The target is the FlgD Ig-like domain-containing protein from unclassified Acidobacteriota, and the binder is a nanobody.

Target sequence: MSRIARGGVGRAGAACLLAALVTCGCGPSEVLRVSTLQLGRSLNPDNSVGTHTTRFKPDDTVYLSILSDEPGYGTIAVQWRLNGQVVSEATRDVSYTRDAATEFHLQNSGGFPAGTYRVDVRINGQPAGSREFRVES

Starting binder sequence: QVQLQESGGGLVQAGGSLRLSCAASGNTSSINLMGWYRQAPGKEREFVAAISRGGNTYYADSVKGRFTISRDNAKNTVYLQMNSLKPEDTAVYYCASVAIEYWGQGTQVTVSS

This is the structural model for those sequences.
């Protein structure tokens, strides 16, 4: 096992500055754009939805995947609603240098109330789409 | 971090009533849907009732008409009024924050015939 003994460190100090100058596009320069919102019961290894559905049993995990075809940054906010009222919300700061899938989910081992749900997505405070689903016995 | 503490369980005769309380403490500002679940011996935990911060209520069919959930948002406390109790209602009752999954330790309710 070859140890980079930190000849990389002294060089990494200066090289980090030079690499920062050369690779100082340290993240994407554009705000994230959503290409697709997916709902389902499972995720693929890349965080896209595997089993697509808008109908769930109370003890299913509900996955939302937010797909982006291009690099981008921002704060993704989701609000999960039941009969119009927010029942869960989450945010995530992201900075992607390529296409990406960002996942959010609802999970409760005892199950969710049956009803009509909607998940609303915002990026940097701006609406970016929504999806409706049902939880039924 | 959120802590949920149940109280009010006990032993009661069939046809009787109990009132459970659940006090929430800690960082409760993001908790919108609160509820009760129960687990009888040898059975899976099941949904009983839930109430949103805005006061909308949801009930399992098996308790509808007998149980009433209510909420005091100023006290971060949820109540479950259980009337016309049956032996089938015997279980450990858990308070939960439903969508952000926090659980209390549970309180035993035993309904004797």
């Amino acid at each position: 096992m070859s140890r980079i003994a930190r000849g990389g460190v002294g060089r990494a100090g200066a090289a980090c500055l030079l690499a920062a100058l050369v690779t100082c596009g340290c993240g994407p320069s554009e705000v994230l754009r959503v290409s697709t919102l997916q709902l389902g019961r499972s995720l693929n290894p890349d965080n896209s939805v595997g089993t697509h559905t808008t109908r769930f049993k109370p003890d299913d995990t509900v996955y939302l995947s937010i797909l982006s075809d291009e690099p981008g940054y921002g704060t993704i906010a989701v609000q999960w609603r039941l009969n119009g009222q927010v029942v869960s919300e989450a945010t995530r700061d992201v900075s992607y240098t390529r296409d990406a899938a960002t996942e959010f989910h609802l999970q409760n081992s005892g199950g969710f109330p049956a009803g009509t749900y909607r998940v609303d997505v915002r990026i940097n405070g701006q609406p970016a789409g929504s999806r409706e689903f049902r939880v039924e016995s | 971090q959120v802590q949920l503490q149940e109280s009010g369980g006990g032993l009661v005769q069939a046809g009787g009533s109990l009132r459970l309380s659940c006090a929430a403490s800690g960082n409760t500002s993001s908790i919108n849907l609160m509820g009760w679940y129960r687990q009888a011996p040898g059975k899976e935990r099941e949904f009983v009732a839930a109430i949103s911060r805005g006061g909308n209520t949801y009930y399992a069919d098996s308790v509808k008409g007998r149980f009433t959930i209510s909420r005091d948002n100023a006290k971060n406390t949820v109540y479950l009024q259980m009337n016309s109790l049956k032996p089938e209602d015997t279980a450990v009752y858990y308070c939960a924050s439903v969508a952000i999954e926090y659980w209390g330790q549970g309180t035993q309710v035993t309904v004797s015939s």

Residues are numbered sequentially along each chain as shown. Every structure here is a computed model, and every reported effect on binding comes from a computed interface score, not an experiment.

## Position 58 in CDR2

The binder's Y58 packs against L82 and P113 of the target. What happens with Y to K at position 58, which trades an aromatic ring for a flexible, charged chain?

Predicted binding is far weaker, so the starting design remains the reference. The model no longer settles on a reliable pose, leaving no new contacts to read. A likely reason is that lysine's charge is a poor replacement for a ring resting on leucine and proline.

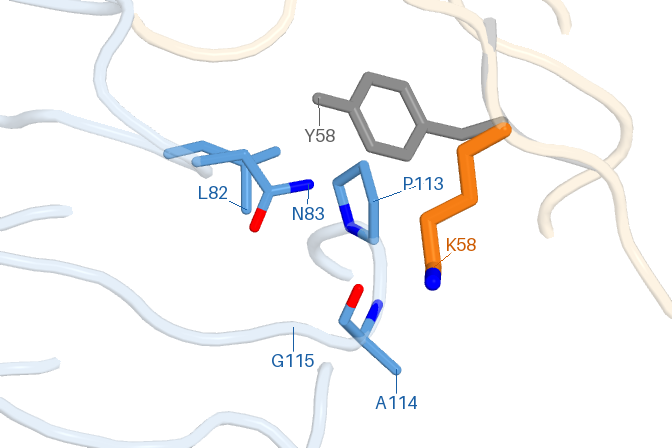
Y58K laid onto the earlier design's pose, with target residues L82, N83, P113, A114 and G115; the old side chain is gray, the new one orange and the target blue. Only one of the repeated predictions is pictured each time, with dashes for its possible hydrogen bonds; the text follows the consensus of the predictions, so the two can differ.

## Three CDR2 positions and one in CDR3

Now four mutations arrive together: S to T at position 52, G to H at 54, N to G at 56 and V to L at 98. In the reference, S52 hydrogen-bonds to the target's Q85, N56 packs on Q85, and G54 only grazes it. V98 packs on F112, while its backbone hydrogen-bonds to N108. Does the set help?

It does: the modelled interface improves, and this design becomes the reference. T52 keeps the hydrogen bond and also packs on Q85, L98 extends its packing to P113, and G56 retains only a marginal contact. The extra nonpolar surface of L98 may contribute, but the four effects cannot be separated.

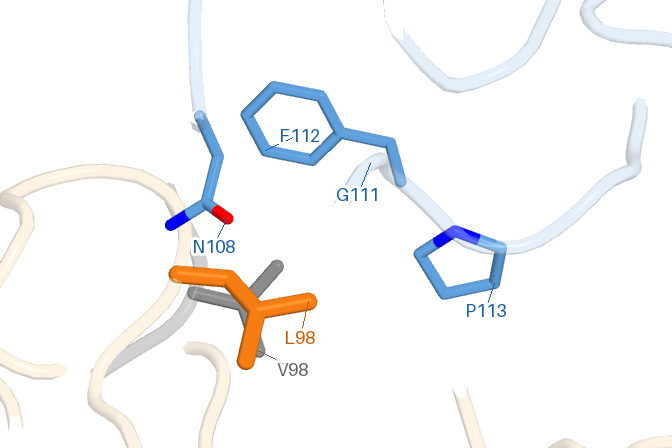
V98L in CDR3, near target residues N108, G111, F112 and P113.

## Neighbors in CDR1

N32 packs on V86 and V87 of the target; L33 packs on V87, F112 and P113. Would larger, ring-bearing residues do more here, with N to H at position 32 and L to Y at 33?

This design is inferior by the score, and the reference stays. Yet H32 reaches further, adding S88 and a hydrogen bond to E89. Y33 loses F112, and nearby CDR3 contacts rearrange: the backbone hydrogen bond to N108 passes from L98 to S97. Contact gains and losses are mixed, so they don't explain the result or show which mutation is responsible.

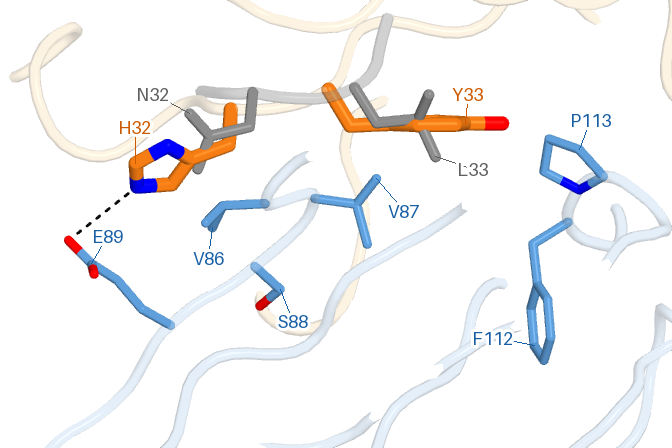
N32H and L33Y in CDR1, with target residues V86, V87, S88, E89, F112 and P113.

## A small residue and an acid

A50, in CDR2, sits at the edge of contact with the target's P113. E101, in CDR3, packs on N108 and hydrogen-bonds to both the backbone and side chain of S109. Can the binder accept A to L at position 50 together with E to Q at 101?

The modelled interaction gets much weaker, and the reference is unchanged. No dependable pose emerges, so the fate of the S109 hydrogen bonds is unknown. Leucine's added bulk may be hard to fit, but the loss of E101's charge is an equally open suspect.

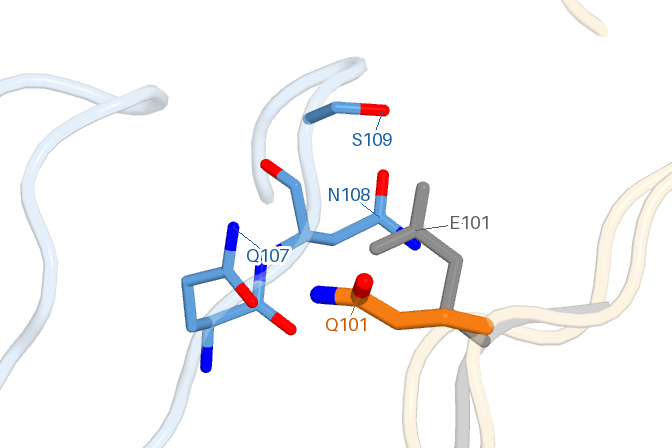
E101Q laid onto the earlier design's pose, with target residues Q107, N108 and S109.

## A smaller step at position 50

Valine is less bulky than leucine. Does A to V at position 50 fare better when paired with T to E at 52, where T52 hydrogen-bonds to and packs on the target's Q85?

No: this design is predicted to bind far worse, and the reference holds. Again the model gives no trustworthy placement. Putting a negative charge at position 52 may be unfavorable, but the pairing cannot tell us whether E52 or V50 does the damage.

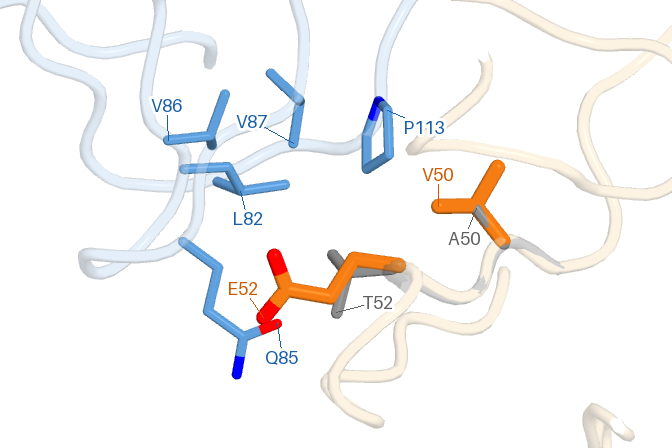
T52E and A50V laid onto the earlier design's pose, with target residues L82, Q85, V86, V87 and P113.

## Position 56 in CDR2

G56 has no side chain and lies at the margin of Q85. Might G to R at position 56 use that space to reach more of the target?

Predicted binding is much weaker, and G56 stays in the reference. The model finds no reliable pose and so shows no new arginine contacts. This mutation is alone, so the drop belongs to it; arginine's size and charge are the likely problem.

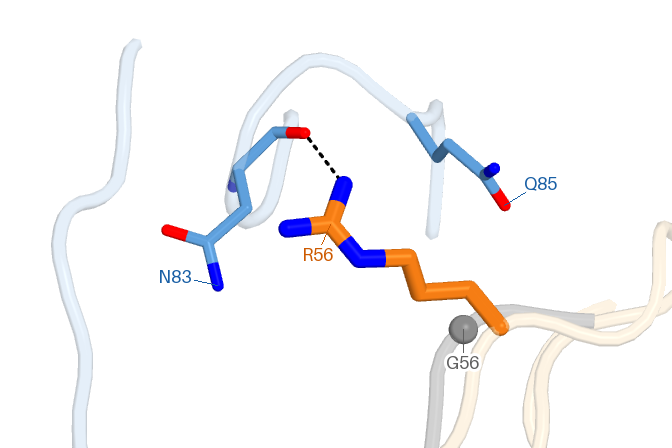
G56R in CDR2, with target residues N83 and Q85.

## Position 33 in CDR1

L33 packs on the target's V87, F112 and P113, a nonpolar group. What if L to S at position 33 leaves a small, polar side chain there?

The modelled interface deteriorates sharply, and L33 is kept. No pose is predicted with confidence. With only one mutation to consider, the inference is fairly direct: serine offers too little nonpolar surface to replace leucine.

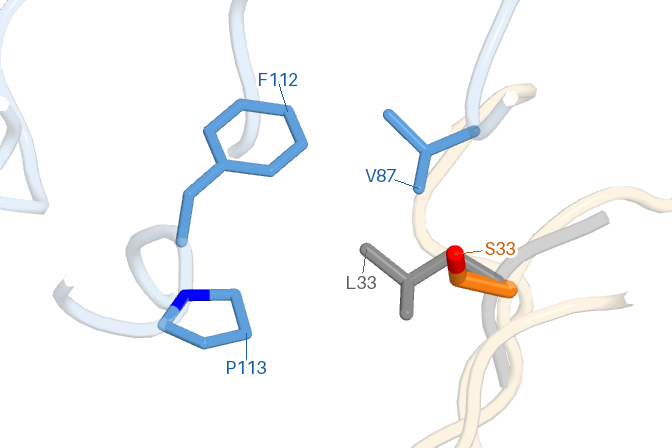
L33S laid onto the earlier design's pose, with target residues V87, F112 and P113.

## Four changes spanning three loops

Perhaps a bigger nonpolar residue suits position 33. This design makes L to F there, along with T to M at 52, A to I at 99 and E to Q at 101. In the reference, T52 contacts Q85, A99 packs on S88, and E101 holds N108 and S109. Does added nonpolar bulk pay?

It is far inferior by the score, and the reference survives. There is no settled pose to interpret. Extra bulk may disturb the fit, but E101Q also removes a charge, and nothing here isolates any of the four.

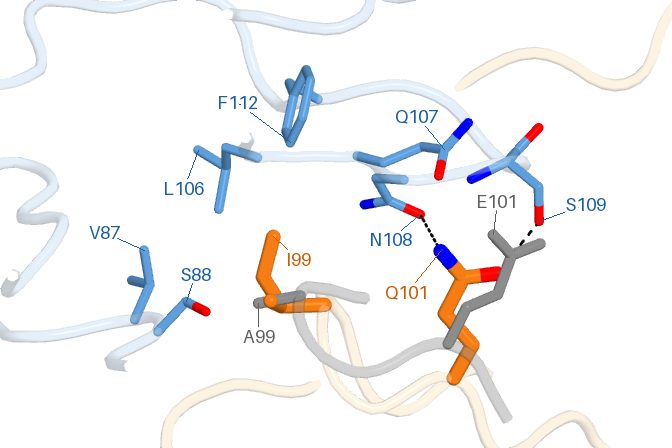
A99I and E101Q in CDR3, with target residues V87, S88, L106, Q107, N108, S109 and F112.

## Position 97 in CDR3

S97 barely reaches the target's N108. Could S to R at position 97 turn a marginal residue into a useful one?

The modelled interaction gets weaker, though not drastically, and S97 remains. R97 still makes only a marginal contact with N108. The listed contacts therefore don't explain the decline; they show only that the longer, charged chain gains no clear partner.

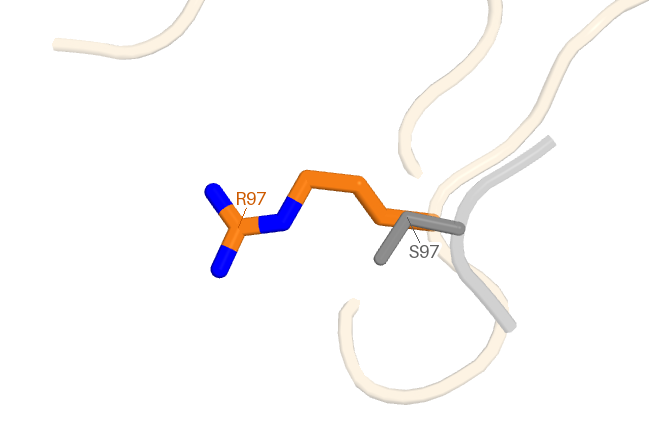
S97R in CDR3, where no target residue is close enough to be drawn.

## Another charge at position 58

In the current reference, Y58 packs on L82 and P113 and also hydrogen-bonds to the target's N83. Arginine can form hydrogen bonds too. Is Y to R at position 58 a workable exchange?

Predicted binding falls heavily, and the reference keeps Y58. As with lysine, the pose is unreliable. Both results fit the idea that a positively charged chain cannot replace tyrosine's aromatic surface here.

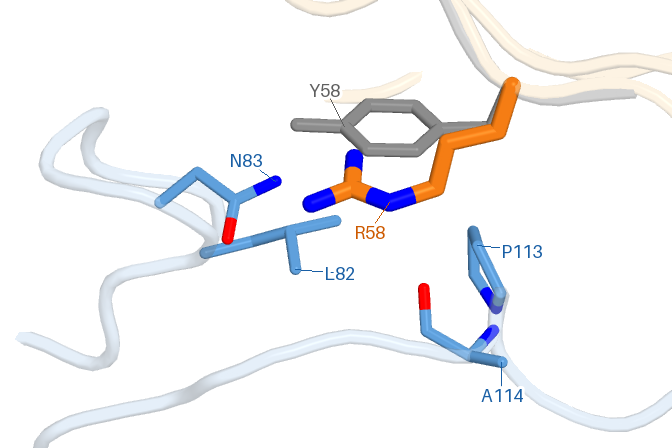
Y58R laid onto the earlier design's pose, with target residues L82, N83, P113 and A114.

## Position 98 on its own

L98 packs on F112 and P113, and its backbone hydrogen-bonds to N108. What does L to V at position 98 do, restoring the starting residue within the newer background?

This design is superior by the score and becomes the reference. V98 keeps the backbone hydrogen bond and the F112 contact, adds packing on N108, and gives up P113; L33 also loses F112. Valine's smaller side chain may simply fit better, even with fewer nonpolar contacts.

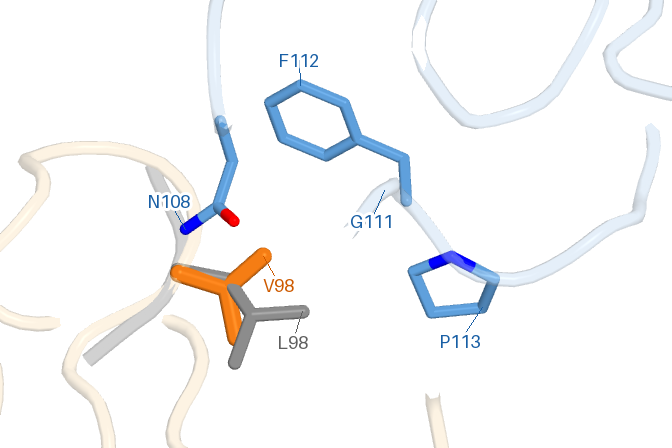
L98V in CDR3, with target residues N108, G111, F112 and P113.

## Positions 32 and 54 together

N32 packs on V86 and V87, while H54 barely meets Q85. Can N to Y at position 32 and H to G at 54 improve on that?

Yes, this design is predicted to bind better, and both mutations carry forward. Y32 keeps the two valines, adds S88 and E89, and hydrogen-bonds to E89. G54 makes a backbone hydrogen bond to Q85. Tyrosine's combination of aromatic surface and a polar hydroxyl plausibly suits this mixed patch, though G54 may share the credit.

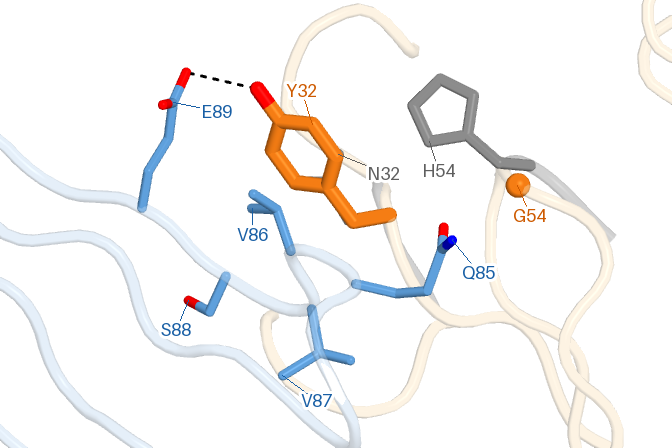
N32Y and H54G, with target residues Q85, V86, V87, S88 and E89.

## Four residues, three loops

Y32 now packs on V86, V87, S88 and E89 and hydrogen-bonds to E89. G54 uses its backbone to bond Q85, V98 touches N108 and F112, and E101 engages N108 and S109. How does the binder respond to Y to H at position 32, G to A at 54, V to L at 98 and E to N at 101?

The modelled interface deteriorates greatly, and the reference stands. H32 keeps most of its contacts, including the E89 hydrogen bond, and L98 matches V98's. A54 packs on Q85 but loses the backbone hydrogen bond. N101 hydrogen-bonds to N108 and loses S109, perhaps because it is shorter; how much that matters within the group is unresolved.

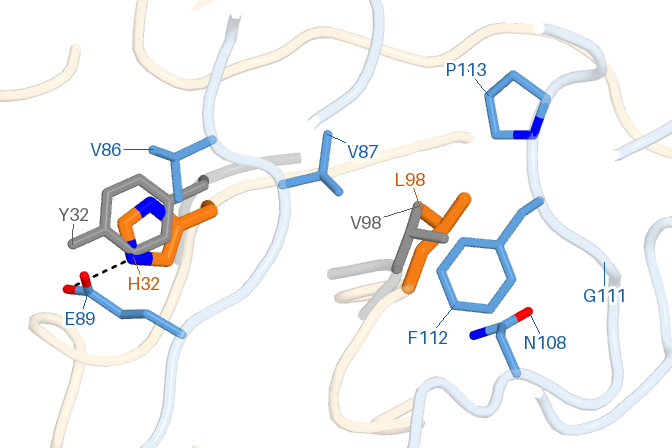
Y32H and V98L, with target residues V86, V87, E89, N108, G111, F112 and P113.

## Proline and isoleucine

T52 packs on Q85. V98 packs on N108 and F112 and keeps its backbone hydrogen bond to N108. Will T to P at position 52 and V to I at 98 preserve those roles?

The modelled interaction gets stronger, and this design becomes the reference. P52 and I98 preserve the listed contacts of the residues they replace. Meanwhile, G54 loses its backbone hydrogen bond to Q85 and A99 its packing on S88, so the contacts don't explain the gain.

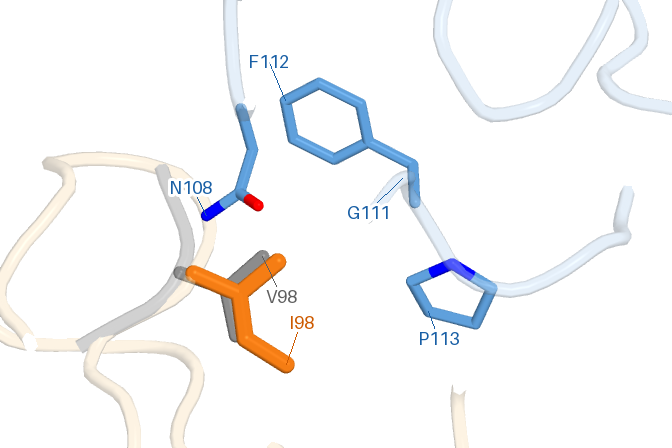
V98I in CDR3, with target residues N108, G111, F112 and P113.

## Two tyrosines

Y32 packs on V86, V87 and E89 and hydrogen-bonds to E89. Y58 packs on L82 and P113 and hydrogen-bonds to N83. Are their rings needed, or will Y to S at position 32 and Y to L at 58 suffice?

Predicted binding is weaker, and both tyrosines stay. S32 packs only on V87 and hydrogen-bonds to V86's backbone; L58 retains L82 alone. Small gains elsewhere don't offset this. Lost aromatic surface is a reasonable explanation, shared between the two positions.

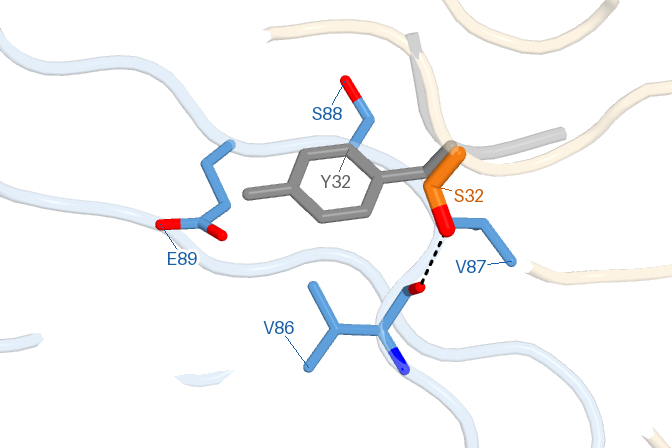
Y32S in CDR1, with target residues V86, V87, S88 and E89.

## Polar changes around the rim

The last design combines Y to H at position 32, G to Y at 55, A to E at 99 and E to T at 101. Y32 and E101 hold their contacts with E89 and S109, while G55 and A99 are marginal. Can new polar groups compensate for the exchanges?

They do not: this design is far inferior by the score. Y55 packs on and hydrogen-bonds to Q85, H32 retains Y32's contacts, and E99 packs on S88. T101, however, barely touches Q107 and N108. Losing the acidic side chain's hydrogen bonds may hurt, but the mutations remain entangled.

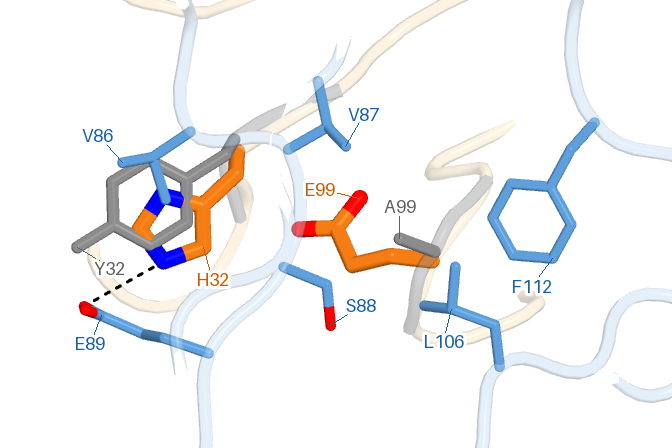
Y32H and A99E, with target residues V86, V87, S88, E89, L106 and F112.

## The design that remains

The overall best is the design that introduced P52 and I98. Compared with the start, it carries Y32, P52, G56 and I98, and its predicted binding is far stronger.

Final binder sequence: QVQLQESGGGLVQAGGSLRLSCAASGNTSSIYLMGWYRQAPGKEREFVAAIPRGGGTYYADSVKGRFTISRDNAKNTVYLQMNSLKPEDTAVYYCASIAIEYWGQGTQVTVSS

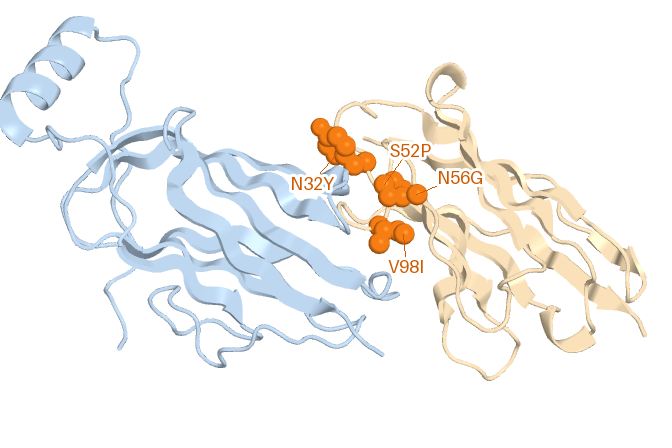
The whole final complex, with the target pale blue, the binder pale orange and the side chains that differ from the start shown as orange spheres.

## What this target wants from a binder

The predictions favor nonpolar and aromatic side chains over the target's valines, L82, F112 and P113, with polar groups placed at particular partners. At position 58, keep tyrosine: lysine and arginine each fail alone. At 33, keep leucine: serine fails alone, while tyrosine and phenylalanine appear only in losing combinations. Tyrosine is the best-supported choice at 32, though it was never tested alone.

Position 98 favors a compact, branched nonpolar residue. Valine beats leucine directly; isoleucine does well alongside P52. Position 52 tolerates serine, threonine and proline, whereas glutamate and methionine occur only in failed groups.

Keep E101, which bonds to S109; every replacement lost, but always in company. Avoid arginine at 56 and 97. Leave A50, G55 and A99 small as a cautious default, since their larger replacements were tested only in combinations. Finally, a longer contact list doesn't guarantee a better prediction.